Target: MNLRIATEIGKCLSNKIRFQILEWLKEPEKHFPPHETLKHFNDGVCVTYIQEKTGLSQSTISTYLTNMEKCGLLISTRHGKWSYLKRNEATIKAFTEYLT

Starting antibody Fv: VH: EVQLQQSGPELVQPGASVKISCKTSGYSFTDDMLHWVKQSHGKSLEWIGGILTEDDYTSYKQSFKDKATLTVDKSSSTAYMELNSLTSEDSAVYYCATHDLEYWGQGTLVTVSA VL: DILLTQSPAILSVSPGERVSFSCRASQSVLNDLHWFQQRINGSPRLLIEYATKLESGIPSRFSGSGSGTDFTLTINSVESEDIADYYCQQPNKFPLTFGSGTKLEIK

This is the structural model for those sequences.
Amino acid sequence: MNLRIATEIGKCLSNKIRFQILEWLKEPEKHFPPHETLKHFNDGVCVTYIQEKTGLSQSTISTYLTNMEKCGLLISTRHGKWSYLKRNEATIKAFTEYLT
Amino acid sequence: EVQLQQSGPELVQPGASVKISCKTSGYSFTDDMLHWVKQSHGKSLEWIGGILTEDDYTSYKQSFKDKATLTVDKSSSTAYMELNSLTSEDSAVYYCATHDLEYWGQGTLVTVSA
Amino acid sequence: DILLTQSPAILSVSPGERVSFSCRASQSVLNDLHWFQQRINGSPRLLIEYATKLESGIPSRFSGSGSGTDFTLTINSVESEDIADYYCQQPNKFPLTFGSGTKLEIK
């Protein structure tokens, strides 16, 4: 973790909705049903469920989630035609340690 | 201190339009989605819609899609709701609120004369 | 749309009594339920978010419980300043919806 990477994470979290997505993913079973195909949260939450929960357009939420993945906050896993997102706990830990 | 200051009460005739303002202060306007909520006298709260202040994306409850229009002015940190073709059923208090519904405006009473 | 049904419509209690407000959702909202207080002529005030999380500045006599479809707001020892209407609200699925409300009266 360096100043440039930490700055990119900070830019990504400067939006309340992107921050809220990260918070929901701490305990996905409290906020999302498991996807019918995967039936568990080991690889996170289906992108479609995150979109539905935010109420945002598909283009807006796709941009948000792509930016969160690129800055290292989210990990994407693909199963068939479905993408699943979870927190990158290693990146989040490194970011908080960099600030302290 | 976070504040949402709404415009004053409106007394209007049926068929008219009204535009309600919600001026925000004490937080970053551009990182939020603002919601609008209707409360008729003696009745529950009803979500009208929301507007993402970053890119002006709007979402409406289906029953309000032809009634309400949400806009924002980033330079003044102000959100607006316009209600058109007013009837007596539109008489209510209207609130603006932050995305998480943590902060609310004081409400704007709209009275449509019978 | 997710219907939230609150019961009873009116609660009338004496100061110091324990009171509970019920909210039932027409389908599961998991832990996504908020509670609001609205005093006469006031704006709604967030008390509890996500079923159980007490908002900053809200007295500890307020608590929330439940998950899925059945939720409860509790005031452990009612005070005169608690005279208000109380609403549940779900942020789980759009459109956002509110319960019908329960009016608290103090004898």

The target is an ArsR family transcriptional regulator. The heavy chain (HC) meets it around Asn15 to Ile17, Leu56, Ser57, Thr60 and Tyr64, and the light chain (LC) around Trp24, Lys30 to Phe32 and Lys53 to Gly55. Numbering is sequential along each chain, and residues without HC or LC are the target's.

All complexes here are modeled, so every binding outcome is a prediction rather than a measurement. Each mutant is compared with the template, the best design so far.

What do HC M33I, LC L30Y and LC N31G do? HC Met33 grazes Ile17 and Leu56, LC Leu30 lies against Lys30 to Phe32, and LC Asn31 shares a backbone hydrogen bond with Lys30. The mutant is predicted to bind better and becomes the template. The isoleucine sits more firmly, the tyrosine extends to Pro33, and the glycine keeps the backbone bond. Fuller nonpolar contact probably helps.

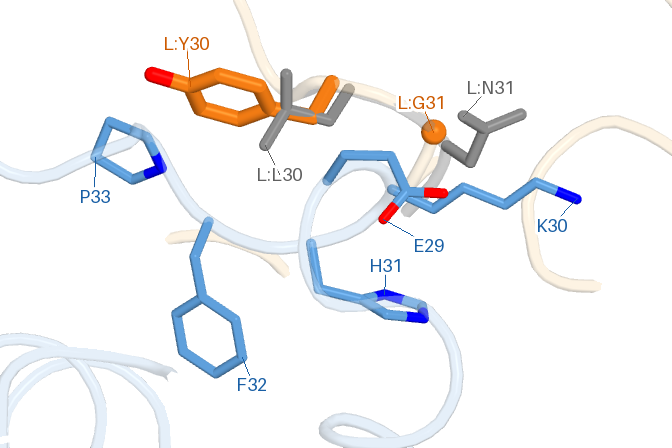
LC L30Y and N31G by Glu29 to Pro33, with old side chains gray, new ones orange and target residues blue. Each close-up shows one of several predicted models, with close polar atoms joined by dashes; the discussion ignores those that don't recur across predictions.

How about LC Y30N, D32S and N92D? LC Tyr30 covers Lys30 to Pro33, LC Asp32 bonds to His31 and pairs with Lys53, and LC Asn92 bonds to His31's backbone. The calculation disfavors this set. LC Asp92 takes over the salt bridge, apparently too little to offset losing both His31 bonds and the Pro33 contact.

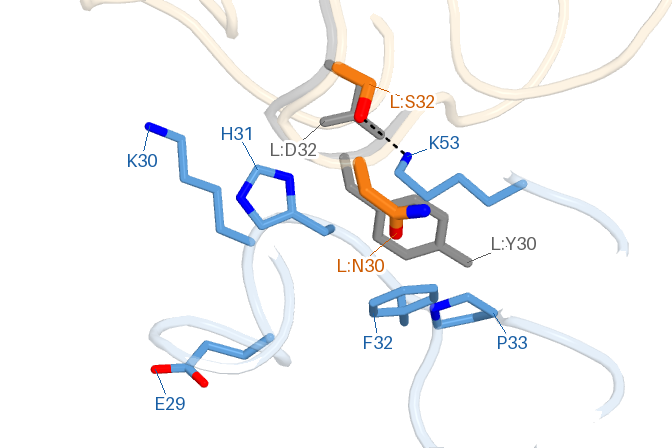
LC Y30N and D32S near Glu29 to Pro33 and Lys53.

What follows from HC D32Y, E54D and Y57W? The original residues respectively pair with Lys16, hydrogen-bond to Asn15 and Tyr64, and rest on Leu56 and Ser57. This mutant comes out far behind in the prediction. The tryptophan adds Gly55, but the other two disengage; aspartate may be too short to replace glutamate.

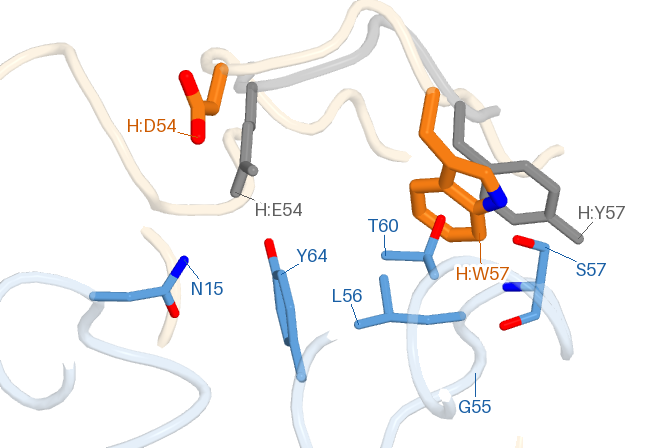
HC Y57W and E54D with Asn15, Leu56, Ser57 and Tyr64.

Where do HC I33M, HC D100E and LC G31K lead? HC Ile33 touches Ile17 and Leu56, HC Asp100 has no stable partner, and LC Gly31 bonds to Lys30's backbone. Predicted binding is much worse. The methionine misses Ile17, the glutamate only brushes Lys16 and Gln20, and the lysine lies against Lys30, where like charges may repel.

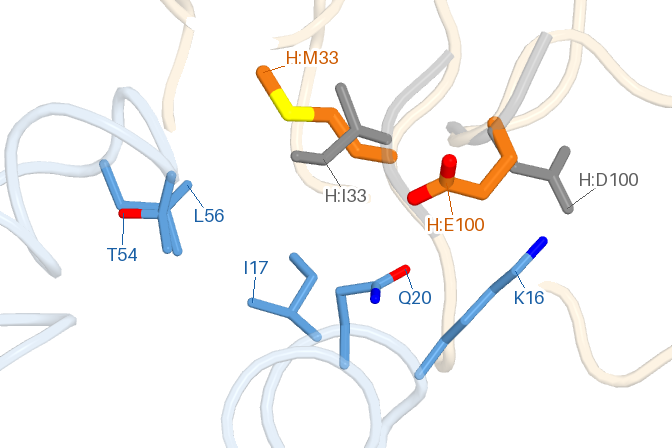
HC I33M and D100E with Lys16, Ile17, Gln20 and Leu56.

What about HC S28D, HC L34I and LC N92F? Of the old residues, only LC Asn92 holds the target, at His31's backbone. The calculation favors the mutant, making it the template. LC Phe92 settles on Pro33, HC Asp28 gains a backbone-mediated bond to Lys16, and HC Ile34 stays clear. A ring suits proline's nonpolar surface, though its share of the gain is unknown.

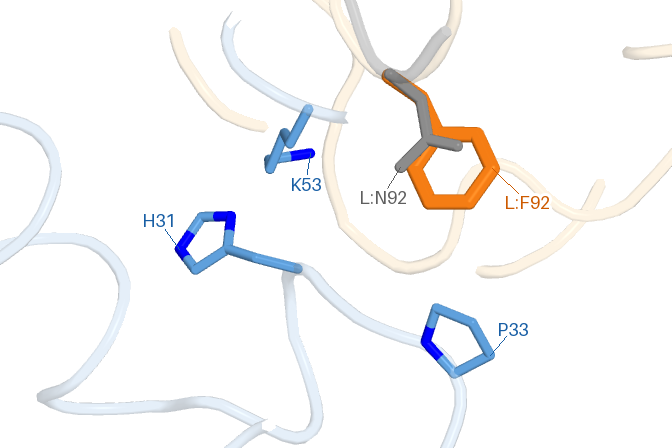
LC N92F beside His31, Pro33 and Lys53.

How do LC Y30G, D32H and T52D fare? LC Tyr30 covers Phe32 and Pro33, LC Asp32 holds His31 and Lys53, and LC Thr52 skims Lys30. The result is far inferior by the score. No reliable binding arrangement emerges, so removing a ring and a salt bridge together is only a plausible cause.

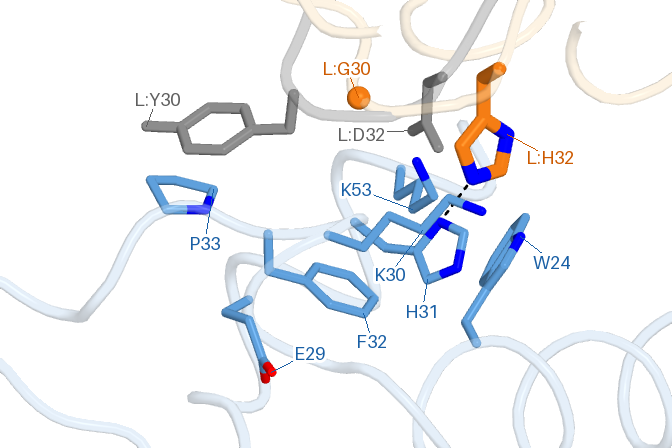
LC D32H and Y30G near Lys30 to Pro33 and Lys53.

What happens with HC H99E, LC Y30W and LC G31N? HC His99 grazes Gln20, while LC Tyr30 and LC Gly31 line the stretch from Lys30 to Pro33. These swaps are predicted to diminish binding sharply. The mutant's placement is uncertain, and crowding by two larger neighbors is just a guess.

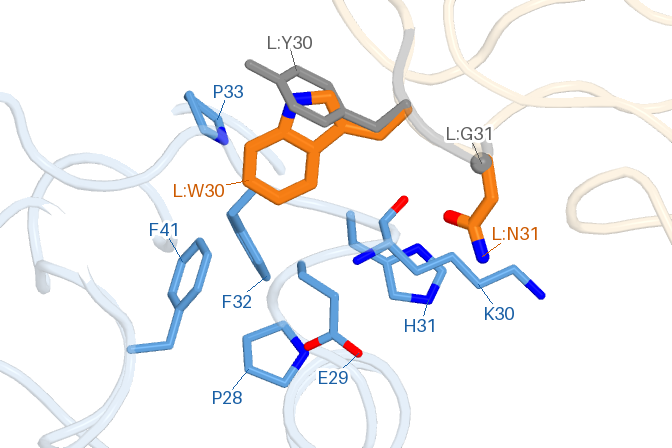
LC Y30W and G31N, overlaid on the template's pose, near Lys30 to Pro33.

What of LC G31E, Y50D and F94D? LC Gly31 bonds to Lys30, LC Tyr50 bonds to Trp24 and Lys30 and leans on His31, and LC Phe94 covers Thr54 and Gly55. The prediction puts this mutant far behind, without a dependable docked structure. Despite nearby lysines, acids seem poor substitutes for these rings.

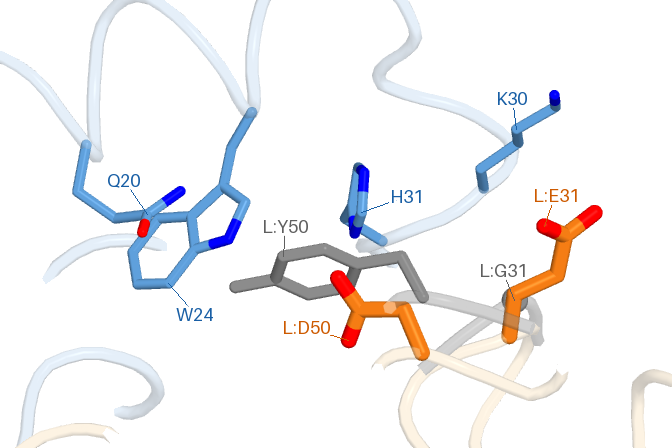
LC Y50D and G31E with Gln20, Trp24, Lys30 and His31.

What is the effect of HC D31V, HC D32V and LC D32Q? Both HC aspartates touch Lys16, HC Asp31 through a salt bridge, and LC Asp32 pairs with Lys53. Binding is predicted to be much worse. The complex cannot be placed with confidence, but neutralizing the partners of both lysines is a likely reason.

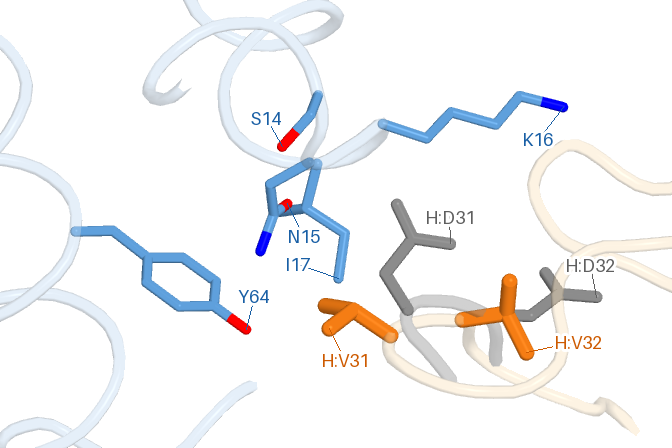
HC D31V and D32V near Asn15, Lys16 and Ile17.

How does the model treat HC D28T, HC L52S and LC D32H? The outgoing residues contact Lys16, Leu56, and His31 with Lys53, respectively. It strongly disfavors the mutant. The threonine lets go and the serine hardly reaches Leu56. The histidine bonds to both old partners without a salt bridge, suggesting that charge matters here.

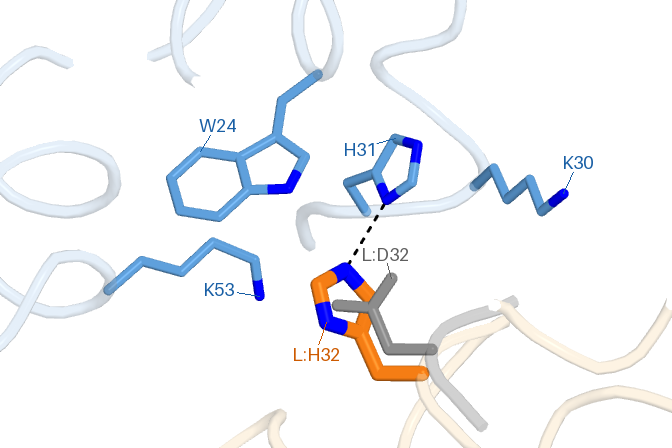
LC D32H beside His31 and Lys53.

What comes of HC S59F, LC Y30H and LC G31E? HC Ser59 brushes Gly55, LC Tyr30 covers Phe32 and Pro33, and LC Gly31 bonds to Lys30. By the score, the mutant is greatly inferior. The phenylalanine reaches Leu56, the histidine trades Pro33 for a bond to Glu29's backbone, and the glutamate touches Lys30 without a salt bridge. Lost ring contact may contribute.

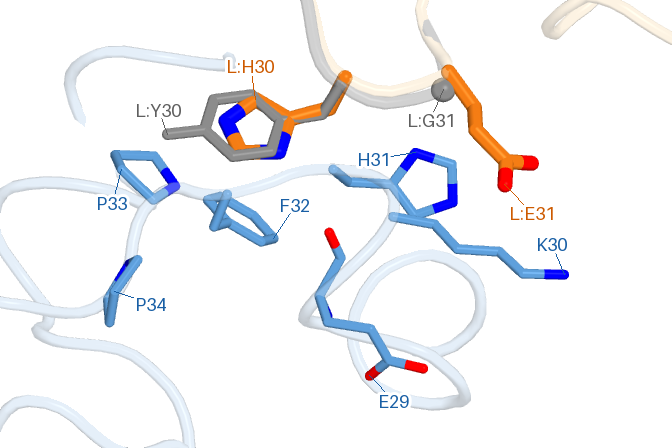
LC Y30H and G31E along Glu29 to Pro34.

And LC Y30H combined with HC Y27R and Y57H? HC Tyr27 skims Lys16, HC Tyr57 rests on Leu56 and Ser57, and LC Tyr30 on Phe32 and Pro33. This is predicted to diminish binding. The arginine finds no partner, and although LC His30 bonds to Glu29, the histidines give up Leu56, Phe32 and Pro33, perhaps being too small and polar.

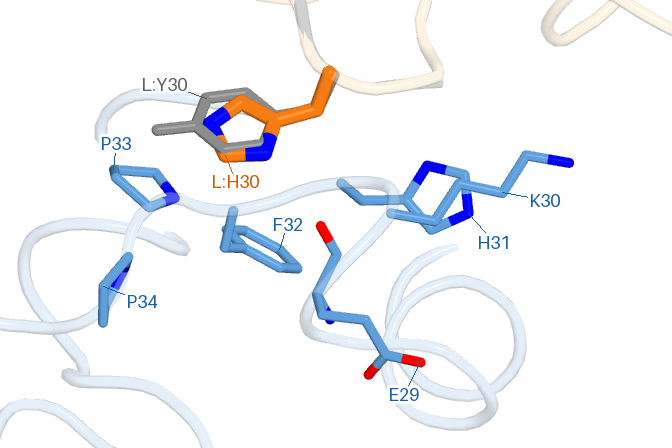
LC Y30H along Glu29 to Pro34.

What do HC D100P, HC E102D and LC F94Y bring? Neither HC residue has a lasting target contact, and LC Phe94 covers Thr54 and Gly55. The mutant comes out ahead in the prediction and is the new template. The tyrosine keeps the same partners and both HC replacements stay clear. Nearby, HC His99 gains a backbone-mediated bond to Lys16, whose salt bridge moves to HC Asp32. Proline may steady the loop, but the contacts leave the cause open.

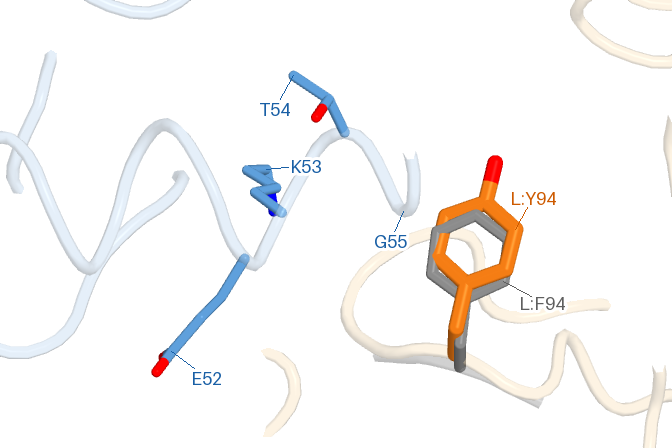
LC F94Y by Glu52 to Gly55.

How do HC E54Y, LC Y50L and LC P91D compare? HC Glu54 bonds to Tyr64, LC Tyr50 bonds to Gln20 and Trp24 beside His31, and LC Pro91 grazes Lys53. The mutant is predicted to bind worse. The leucine retains only His31, while the tyrosine and aspartate make glancing contacts. Three missing hydrogen bonds probably account for it.

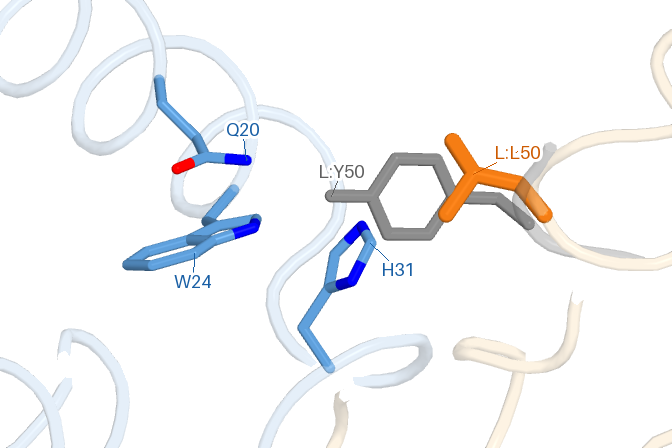
LC Y50L with Gln20, Trp24 and His31.

What results from HC E54W, HC Y57M and LC Y30K? The old residues meet Tyr64, Leu56 with Ser57, and Lys30 with Phe32 and Pro33, respectively. The calculation heavily disfavors them as replaced. The methionine keeps its partners, but the tryptophan touches Tyr64 without bonding, and the lysine leaves Phe32 and Pro33 while staying against Lys30. Both changes could be costly.

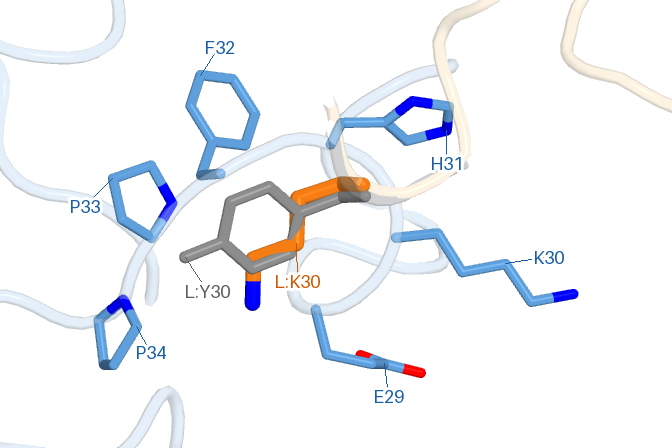
LC Y30K along Glu29 to Pro34.

Where do HC L52I, HC Y57S and LC P91L land? HC Leu52 and HC Tyr57 both touch Leu56, and LC Pro91 skims Lys53. They land far behind in the prediction. The isoleucine and leucine preserve the old contacts, whereas the serine only brushes Ser57 and Thr60, making the lost ring the likeliest cause.

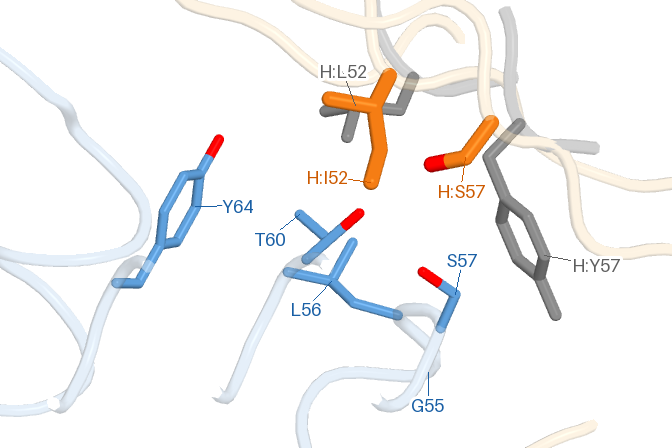
HC L52I and Y57S near Leu56, Ser57 and Thr60.

What changes with HC T53A, HC D56S and LC K53R? None of the three original residues steadily contacts the target. Predicted binding is about the same, and the template stays. Only the arginine reaches the target, grazing Glu23, so these positions appear peripheral.

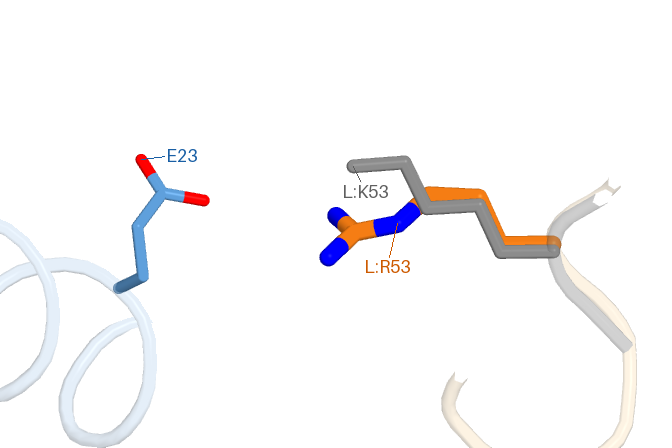
LC K53R near Glu23.

How about HC S59G, LC G31D and LC P91L? HC Ser59 and LC Pro91 lightly touch Gly55 and Lys53, and LC Gly31 bonds to Lys30. The mutant is inferior by the score. The glycine loses contact, the leucine still grazes Lys53, and the aspartate meets Lys30 without a salt bridge. Elsewhere HC Asp31 loses its close fit against Lys16, but no clear cause stands out.

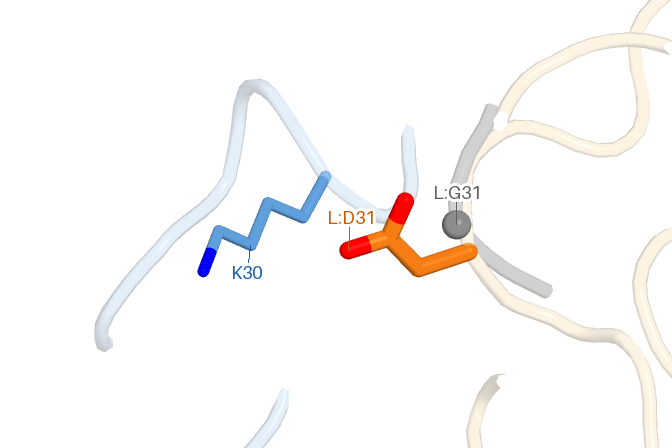
LC G31D beside Lys30.

The best design carries HC S28D, M33I, L34I, D100P and E102D with LC L30Y, N31G, N92F and F94Y. It is predicted to bind far better than the start, with a confidently modeled interface.

Its sequence: VH: EVQLQQSGPELVQPGASVKISCKTSGYDFTDDIIHWVKQSHGKSLEWIGGILTEDDYTSYKQSFKDKATLTVDKSSSTAYMELNSLTSEDSAVYYCATHPLDYWGQGTLVTVSA VL: DILLTQSPAILSVSPGERVSFSCRASQSVYGDLHWFQQRINGSPRLLIEYATKLESGIPSRFSGSGSGTDFTLTINSVESEDIADYYCQQPFKYPLTFGSGTKLEIK

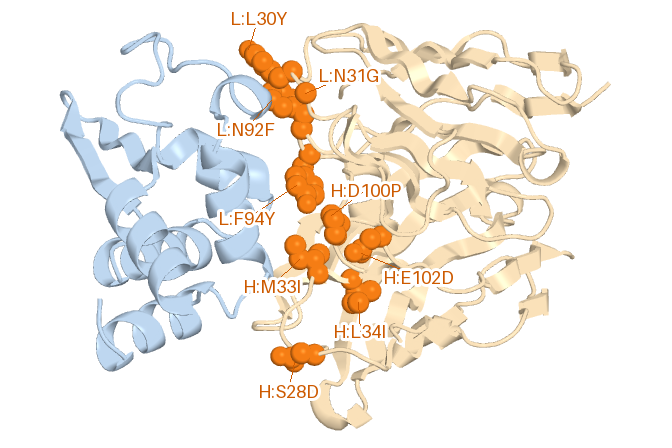
The whole final complex, target pale blue and binder pale orange, with side chains that differ from the start as orange spheres.

Because swaps always come in groups, preferences at single positions are inferences. The predictions favor aspartates at HC 31 and 32 around Lys16, and at LC 32 for His31 and Lys53. They favor nonpolar cover for Ile17 and Leu56 from HC Ile33, HC Leu52 and HC Tyr57, and for Phe32 and Pro33 from LC Tyr30 and LC Phe92, with LC Tyr94 over Thr54 and Gly55. Hydrogen bonds complete the interface: HC Glu54 to Tyr64, HC Asp55 to Thr60, LC Tyr50 to Gln20 and Trp24, and LC Gly31 to Lys30's backbone. The calculations argue against neutralizing those aspartates, trading the contact rings for small or charged residues, replacing HC Glu54, or adding a side chain at LC 31.